# Substitutions in a minibinder against a Sphingomonadales porin family protein

The target is a porin family protein from Sphingomonadales.

Target sequence: MRLFAASLLLSAFATPAFAQDSDKPFEGASATAITGVDFTSEPGNNATGVIYGGQLGYDVQRGKTVFGVEGEVTGSSSKGCGGSAIFSYCSKQDRDLYVGGKIGRVVGDSTLLYAKVGYTNNRLTGSYVDNTTTPATSGSGSNVLDGVRGGVGVEQKLGKSLSLKAEYRYSNYEGSYSRNQGVVGLGFHF

Starting minibinder: DDEEERFIAMGLLIVEILLSLAEKFEKKGSPNSLKAAEVLKAGAEITYDIVLEIKEEEEEEDQ

Predicted structure:
Amino acid sequence: MRLFAASLLLSAFATPAFAQDSDKPFEGASATAITGVDFTSEPGNNATGVIYGGQLGYDVQRGKTVFGVEGEVTGSSSKGCGGSAIFSYCSKQDRDLYVGGKIGRVVGDSTLLYAKVGYTNNRLTGSYVDNTTTPATSGSGSNVLDGVRGGVGVEQKLGKSLSLKAEYRYSNYEGSYSRNQGVVGLGFHF
Amino acid sequence: DDEEERFIAMGLLIVEILLSLAEKFEKKGSPNSLKAAEVLKAGAEITYDIVLEIKEEEEEEDQ
Repeated sequence: MRLFAASLLLSAFATPAFAQDSDKPFEGASATAITGVDFTSEPGNNATGVIYGGQLGYDVQRGKTVFGVEGEVTGSSSKGCGGSAIFSYCSKQDRDLYVGGKIGRVVGDSTLLYAKVGYTNNRLTGSYVDNTTTPATSGSGSNVLDGVRGGVGVEQKLGKSLSLKAEYRYSNYEGSYSRNQGVVGLGFHF
Repeated sequence: DDEEERFIAMGLLIVEILLSLAEKFEKKGSPNSLKAAEVLKAGAEITYDIVLEIKEEEEEEDQ
């Protein structure tokens, strides 16, 4: 079933209209600046923030099909706090790393629809203040979480070098920690 | 030719990366890690199917 579905999709999109204005619009290396909204979730502590960072990618294209690899580094302003006036807890984003693969299909002459999946590594800083003790106690520490990220997006070439993308992604990490992100990016294709 | 060889090589690289990551998550063994491994394996399988389709096209041309 899955083998036939992938073959049918490739065949269905490989046939019409490859009278190409640009032979391989997505082939090669690219760098993309991204920004967007970061929704982080963990039990009892949800947060929203701004995500920002950059991506480096390398794509190869055959007909309308694209394979690629991508690395990404981001920061986020997401910080969530919970608890009470007597005991409080906060969790904030430090940095996120991603590496993964991409598969895409060119639609029309210059639009790429893609999906990606890969590994993400997120560093968080947690802190607490406990006022039930005398004197009050506090602490903090960082934790590094492994996760998986999947996403879908669209990338529109704006000429030979520039592109604009929109991407939605979901990341699931250790400890019931997850992130939902909507990002836009401005890409440069070399 | 060189173009098809590069495309096939990239596809196989992606498959290898995704399967290696899937093994990492399988070794963790939690329910969420096993679901992550399933997603990674599905991505690898789709990629591999496309690679096989390209190789089948080459075999037909050589006949």

All structures and binding outcomes described here are computed, not measured.

## Helices 1 and 2 along the target strands

The first mutant carries R6A and F7Q in binder helix 1 and underperforms the starting design in silico. Arg6 originally forms a salt bridge with target Glu27, while Phe7 lies against target Val60, Arg62, Phe67 and their neighbours. The mutant cannot be placed reliably, and losing either the charge pair or the hydrophobic ring could be responsible.

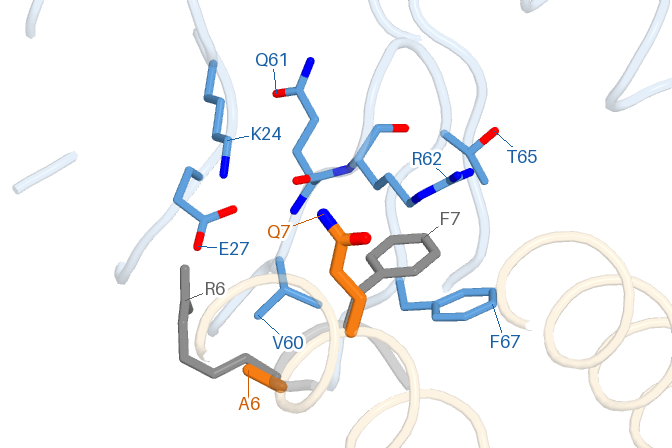
R6A and F7Q near target Glu27, Val60 and Phe67, with old side chains gray, new ones orange and target residues blue. Dashes in these pictures mark polar contacts in a single prediction; the text goes by what most predictions agree on, which may be fewer bonds.

With L40Q and I50K in helix 2, predicted binding is weaker. In the starting design, Leu40 contacts target Val117 and Val148, and Ile50 contacts target Phe67 and Ile103. Polar replacements may suit these nonpolar patches poorly, although no dependable model shows where they sit.

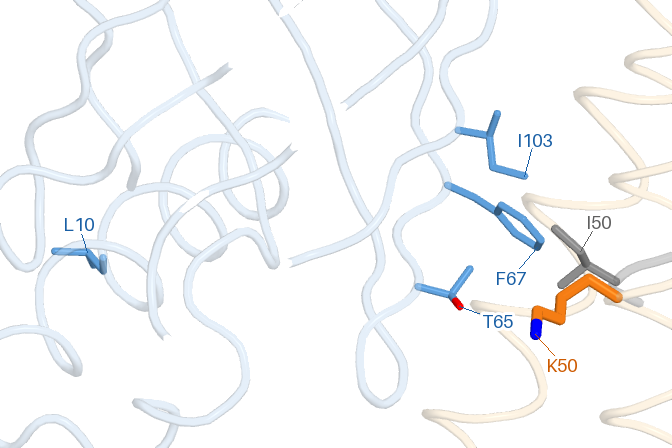
I50K beside target Thr65, Phe67 and Ile103.

E3Q and F7L leave predicted binding about the same, and neither is kept. Gln3 exchanges a salt bridge with target Lys24 for hydrogen bonds to that lysine, Glu27 and the Gln61 backbone. Leu7 retains most of the phenylalanine's contacts, suggesting that an aromatic ring is not essential here.

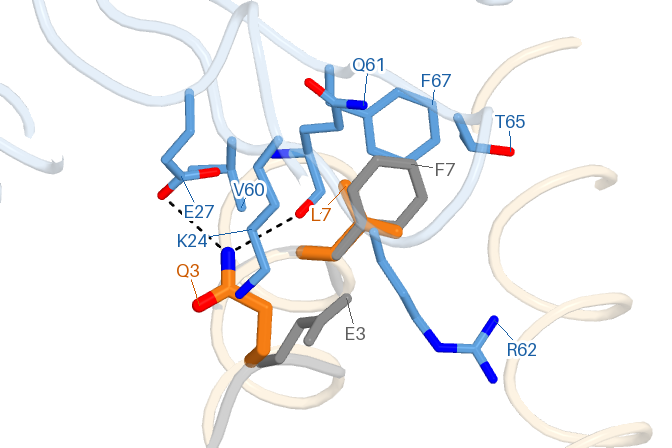
E3Q and F7L with target Lys24, Glu27, Gln61 and Phe67.

The calculation disfavors G11S in helix 1 combined with V39A in helix 2. Gly11 only grazes target Phe67, as Val39 does target Val117. The mutant's binding mode is uncertain, and such marginal contacts do not explain the result.

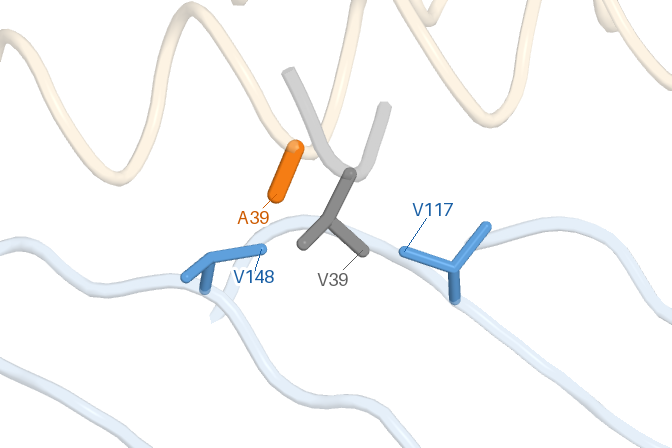
V39A near target Val117 and Val148.

The mutant bearing M10I and E57D is inferior by the score. Met10 originally spreads across target Tyr58, Val60, Phe67 and Val69, and Glu57 pairs with target Arg62. Both replacements have less reach and may miss these partners, but the modelled complex is too uncertain to tell.

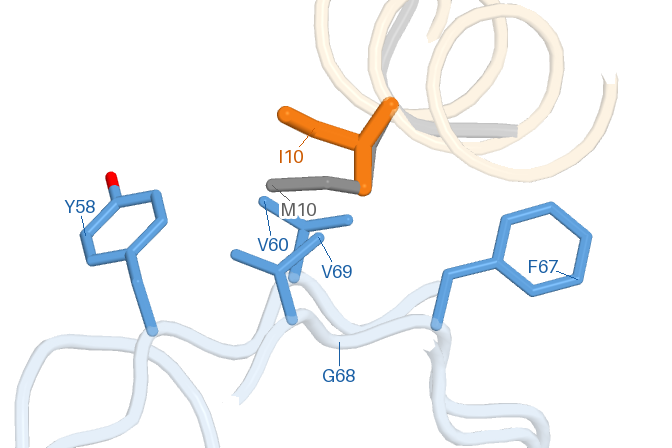
M10I among target Tyr58, Val60, Phe67 and Val69.

F7Y and K24W in helix 1 together give weaker predicted binding. Tyrosine adds a hydroxyl that may be costly to bury near target Val60 and Phe67. Tryptophan removes the salt bridge from binder Lys24 to target Asp146. Neither new side chain can be located with confidence.

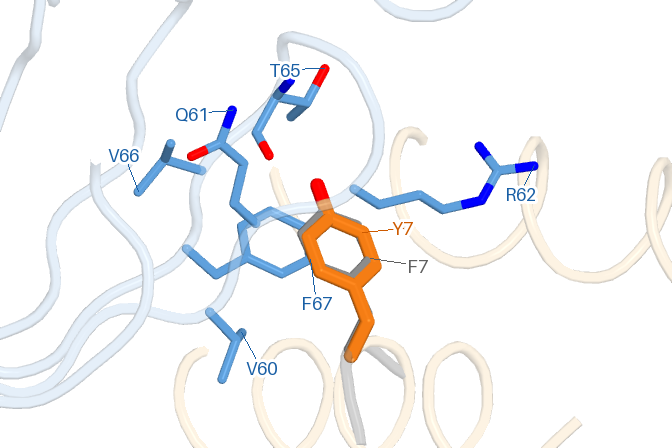
F7Y against target Val60, Arg62 and Phe67.

Combining D49F and E57W in helix 2 yields a mutant that underperforms in silico. Asp49 has no consistent partner, whereas replacing Glu57 removes a charge complementary to target Arg62. No reliable arrangement emerges to show compensating contacts from either ring.

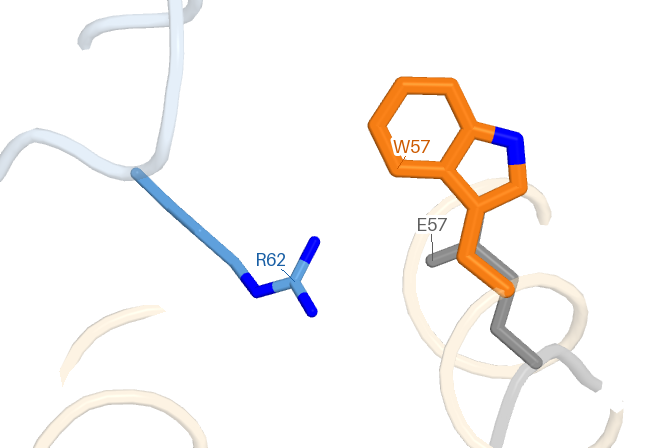
E57W beside target Arg62.

K28V with L40N is disfavored by the calculation, so the starting design remains the best design so far. Valine cannot reproduce the salt bridges from Lys28 to target Asp146 and Glu174, and asparagine puts an amide where Leu40 meets the target valines. Either could contribute, but the mutant's placement is unresolved.

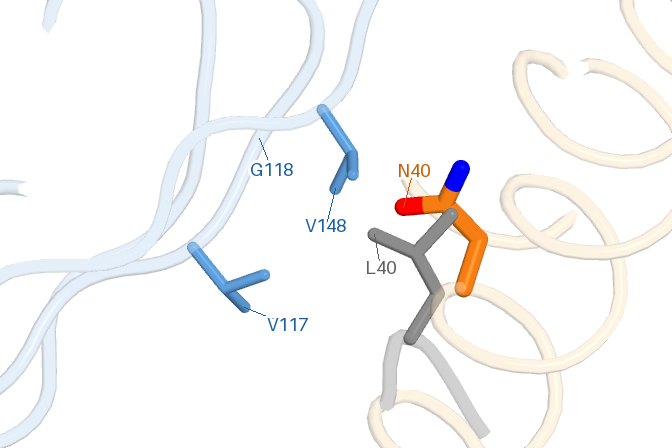
L40N near target Val117, Gly118 and Val148.

## The surfaces around target Tyr119 and Thr65

With L21F in helix 1 and I50R in helix 2, predicted binding is much stronger, and this mutant becomes the best design so far. Leu21 contacts target Gly118 and Tyr119, whereas the larger Phe21 spans target Val99 and Tyr119. Arg50 gives up target Ile103 but stays against Phe67 and hydrogen bonds to Thr65, consistent with a side chain that offers both a nonpolar stem and a polar tip. Their separate contributions are unknown.

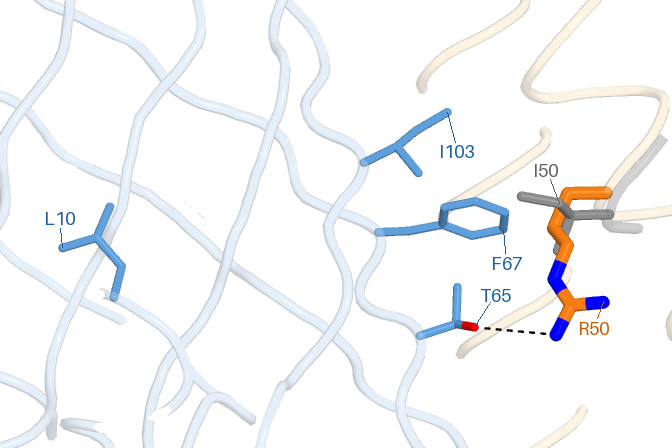
I50R beside target Thr65, Phe67 and Ile103.

Adding D2H and F7M produces a design that is superior by the score, and both are carried forward. Neither residue at position 2 engages the target steadily. Met7 keeps the ring's contacts with target Val60, Gln61, Arg62, Thr65 and Phe67, losing Val66. Its flexibility may improve the fit, but the contacts alone do not explain the gain.

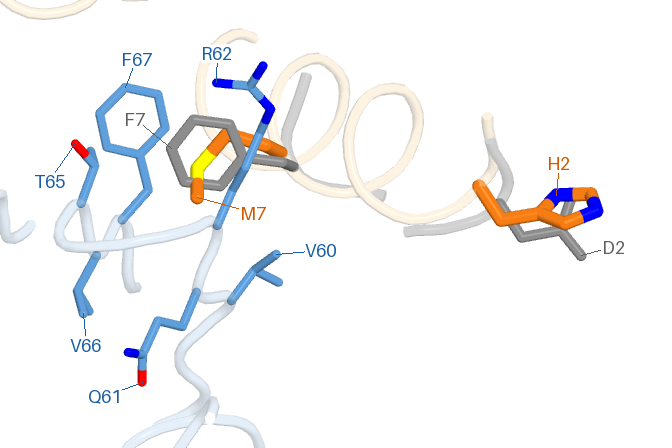
D2H and F7M with target Val60, Arg62, Thr65 and Phe67.

## The two ends of the interface

The next mutant adds E4A and N32F and outperforms the best design so far in silico, taking its place. Ala4 rests against target Arg62, which Glu4 only brushes in the preceding design. In helix 2, Asn32 hydrogen bonds to target Asn172 and the Tyr173 backbone, while Phe32 instead covers both residues and Glu174. Added packing at either end may outweigh the lost hydrogen bonds.

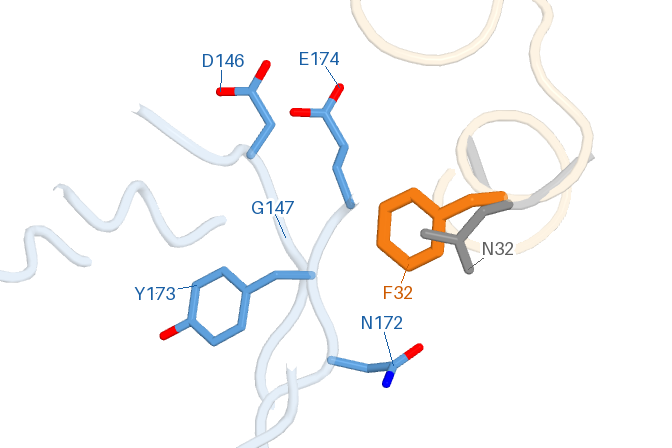
N32F near target Asn172, Tyr173 and Glu174.

## The binding face of helix 1

Restoring two starting residues through M7F and F21L makes predicted binding much weaker. Phe7 regains target Val66, while Leu21 keeps target Tyr119 but loses Val99. This agrees with a preference for Met7, Phe21 or both, without separating them.

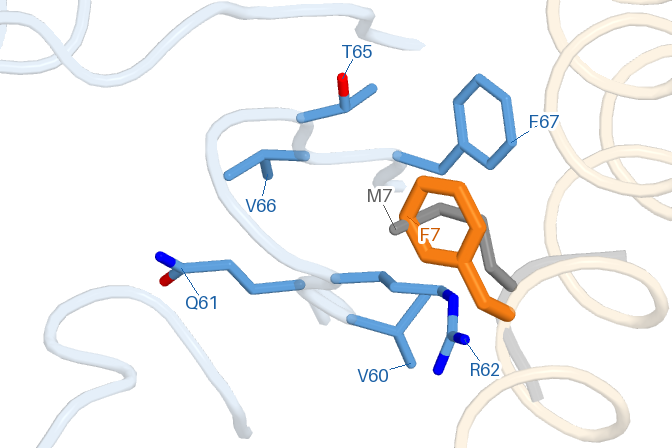
M7F against target Val60, Val66 and Phe67.

L18F with F21I is strongly disfavored by the calculation. Phe18 adds target Gly101 to the existing Val117 contact, but Ile21 loses target Val99, and binder Ile14 loses target Phe67 and Gly68. Isoleucine, like leucine, may be too short at position 21, although the bulkier Phe18 could also disturb nearby packing.

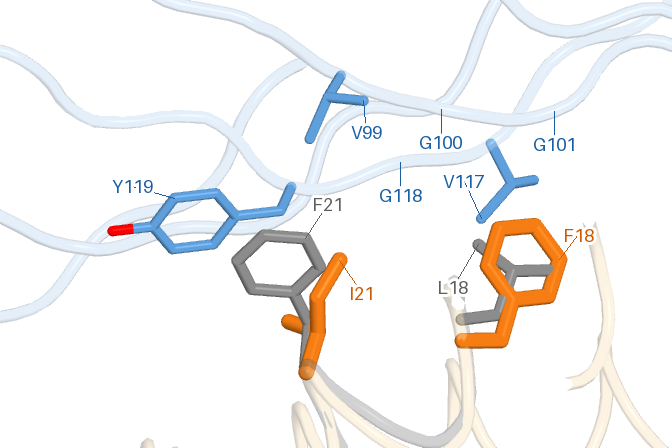
L18F and F21I with target Val99, Gly101, Val117 and Tyr119.

The mutant with I17Y and K24R is inferior by the score. Ile17 contacts target Val69, and binder Lys24 lightly touches target Tyr119 and Asp146. Neither replacement holds a stable contact, suggesting that tyrosine fits less readily beside the valine than a compact aliphatic group does.

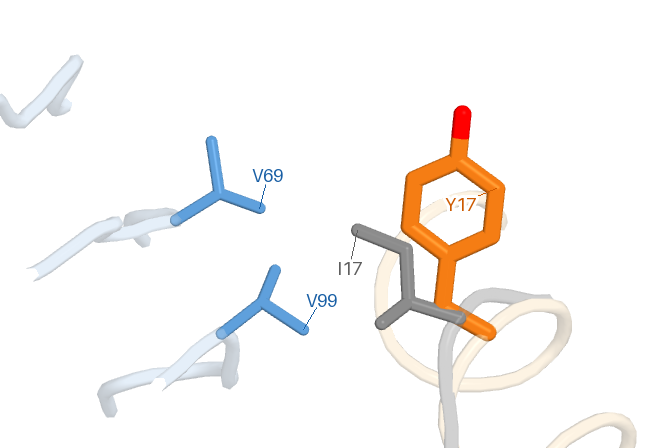
I17Y near target Val69 and Val99.

## The patches around target Val148 and Val69

Predicted binding is weaker with E3F and L40F. Phe3 still touches target Lys24 but cannot form the glutamate's salt bridge. Phe40 adds target Tyr119 to the leucine's Gly118 and Val148 contacts, while binder Met10 and Leu13 lose target Val69. The lost charge or a shift caused by the added bulk may account for the result.

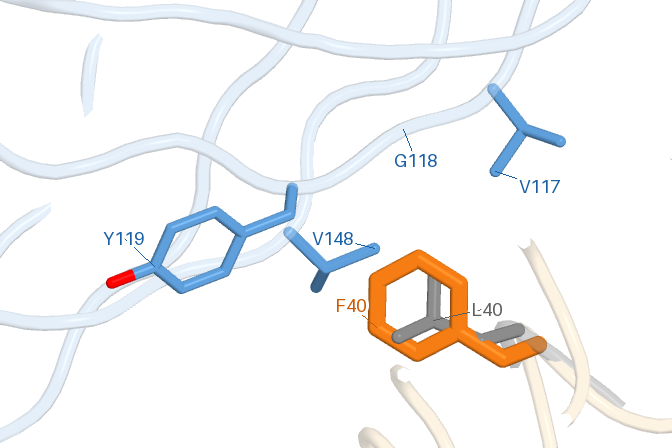
L40F beside target Gly118, Tyr119 and Val148.

M10F paired with I17Y underperforms in silico. Phe10 contacts the same target residues as methionine, while Tyr17 again loses target Val69. The recurrence casts suspicion on I17Y, although it is never tested alone.

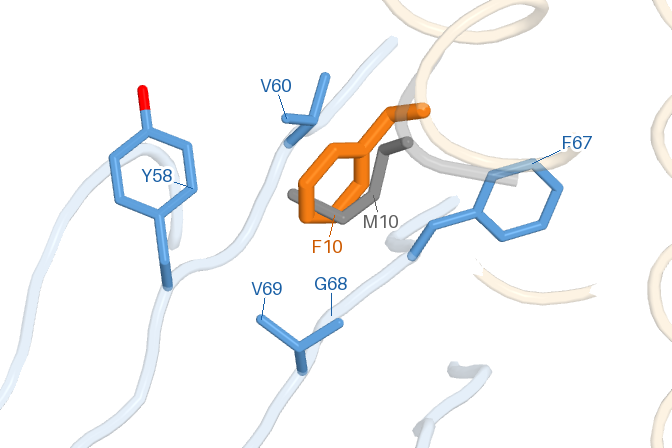
M10F among target Tyr58, Val60, Phe67 and Val69.

L13A and I46V leave the design essentially level by the score and are not adopted. Ala13 loses the leucine's contact with target Val69, and position 46 only skims target Ile103 with either side chain. The Leu13 contact therefore appears dispensable, making its loss an unlikely explanation for the preceding results.

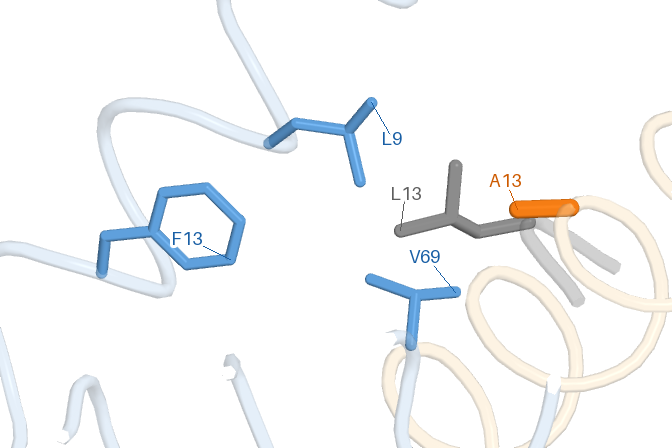
L13A near target Leu9, Phe13 and Val69.

The calculation disfavors A36F and L40Y together in helix 2. Whereas Ala36 touches only target Val148, Phe36 also reaches Gly147 and Asn172 through Glu174. Tyr40 keeps the leucine's contacts and hydrogen bonds to the target backbone at Gly118, Tyr119 and Gly147. However, binder Phe25 loses target Val148 and binder Met10 loses target Val69, so the larger rings may gain local contacts at the expense of the overall fit.

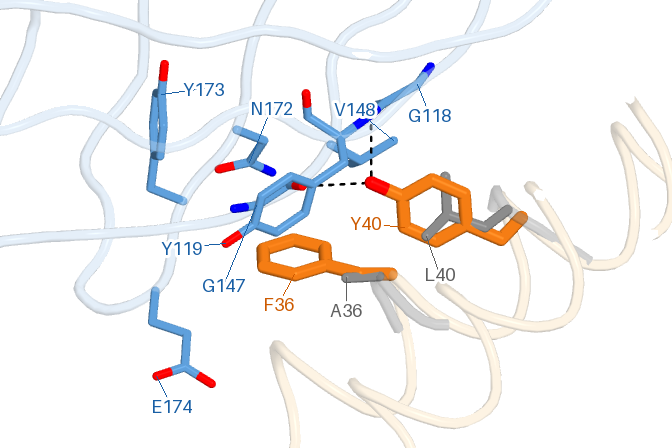
A36F and L40Y with target Tyr119, Gly147, Val148 and Tyr173.

## The interface as a whole

The best design overall carries D2H, E4A, F7M, L21F, N32F and I50R. Its interface is modelled with confidence, and its predicted binding is much stronger than that of the starting design.

Final minibinder: DHEAERMIAMGLLIVEILLSFAEKFEKKGSPFSLKAAEVLKAGAEITYDRVLEIKEEEEEEDQ

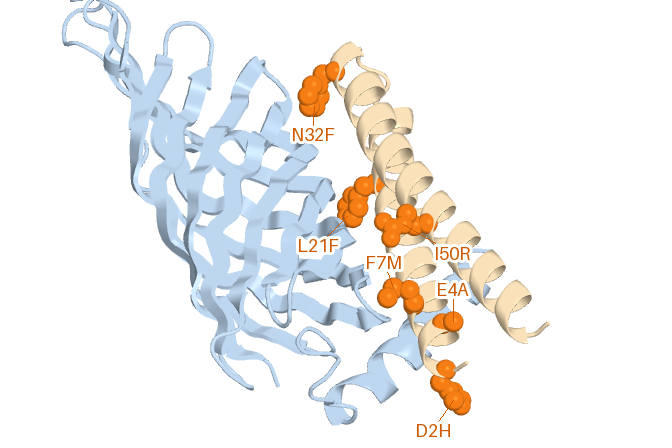
The final complex, with the target pale blue, the binder pale orange and side chains that differ from the start as orange spheres.

The predictions favor a hydrophobic helical face laid across the target strands, although paired substitutions make each positional preference an inference. Binder Met7, Met10, Ile14 and Ile17 cover the patch around target Val60, Phe67 and Val69. An aromatic residue at binder position 21 links target Val99 and Tyr119. Binder Phe25, a small Ala36 and a medium-sized Leu40 surround target Val148, with binder Phe32 extending the surface to target Tyr173.

Polar contacts border this face in the favored model. Binder Glu3 and Arg6 pair with target Lys24 and Glu27, respectively, binder Lys28 with target Asp146 and Glu174, and binder Glu57 with target Arg62. Binder Arg50 supplies a hydrogen bond to target Thr65.

The calculations argue against glutamine or tyrosine at binder position 7, tyrosine at 17, leucine or isoleucine at 21, and either amides or aromatic rings at 40. They favor side chains that fit their patch while preserving the surrounding packing and charge pairs, over larger ones that merely add local contacts.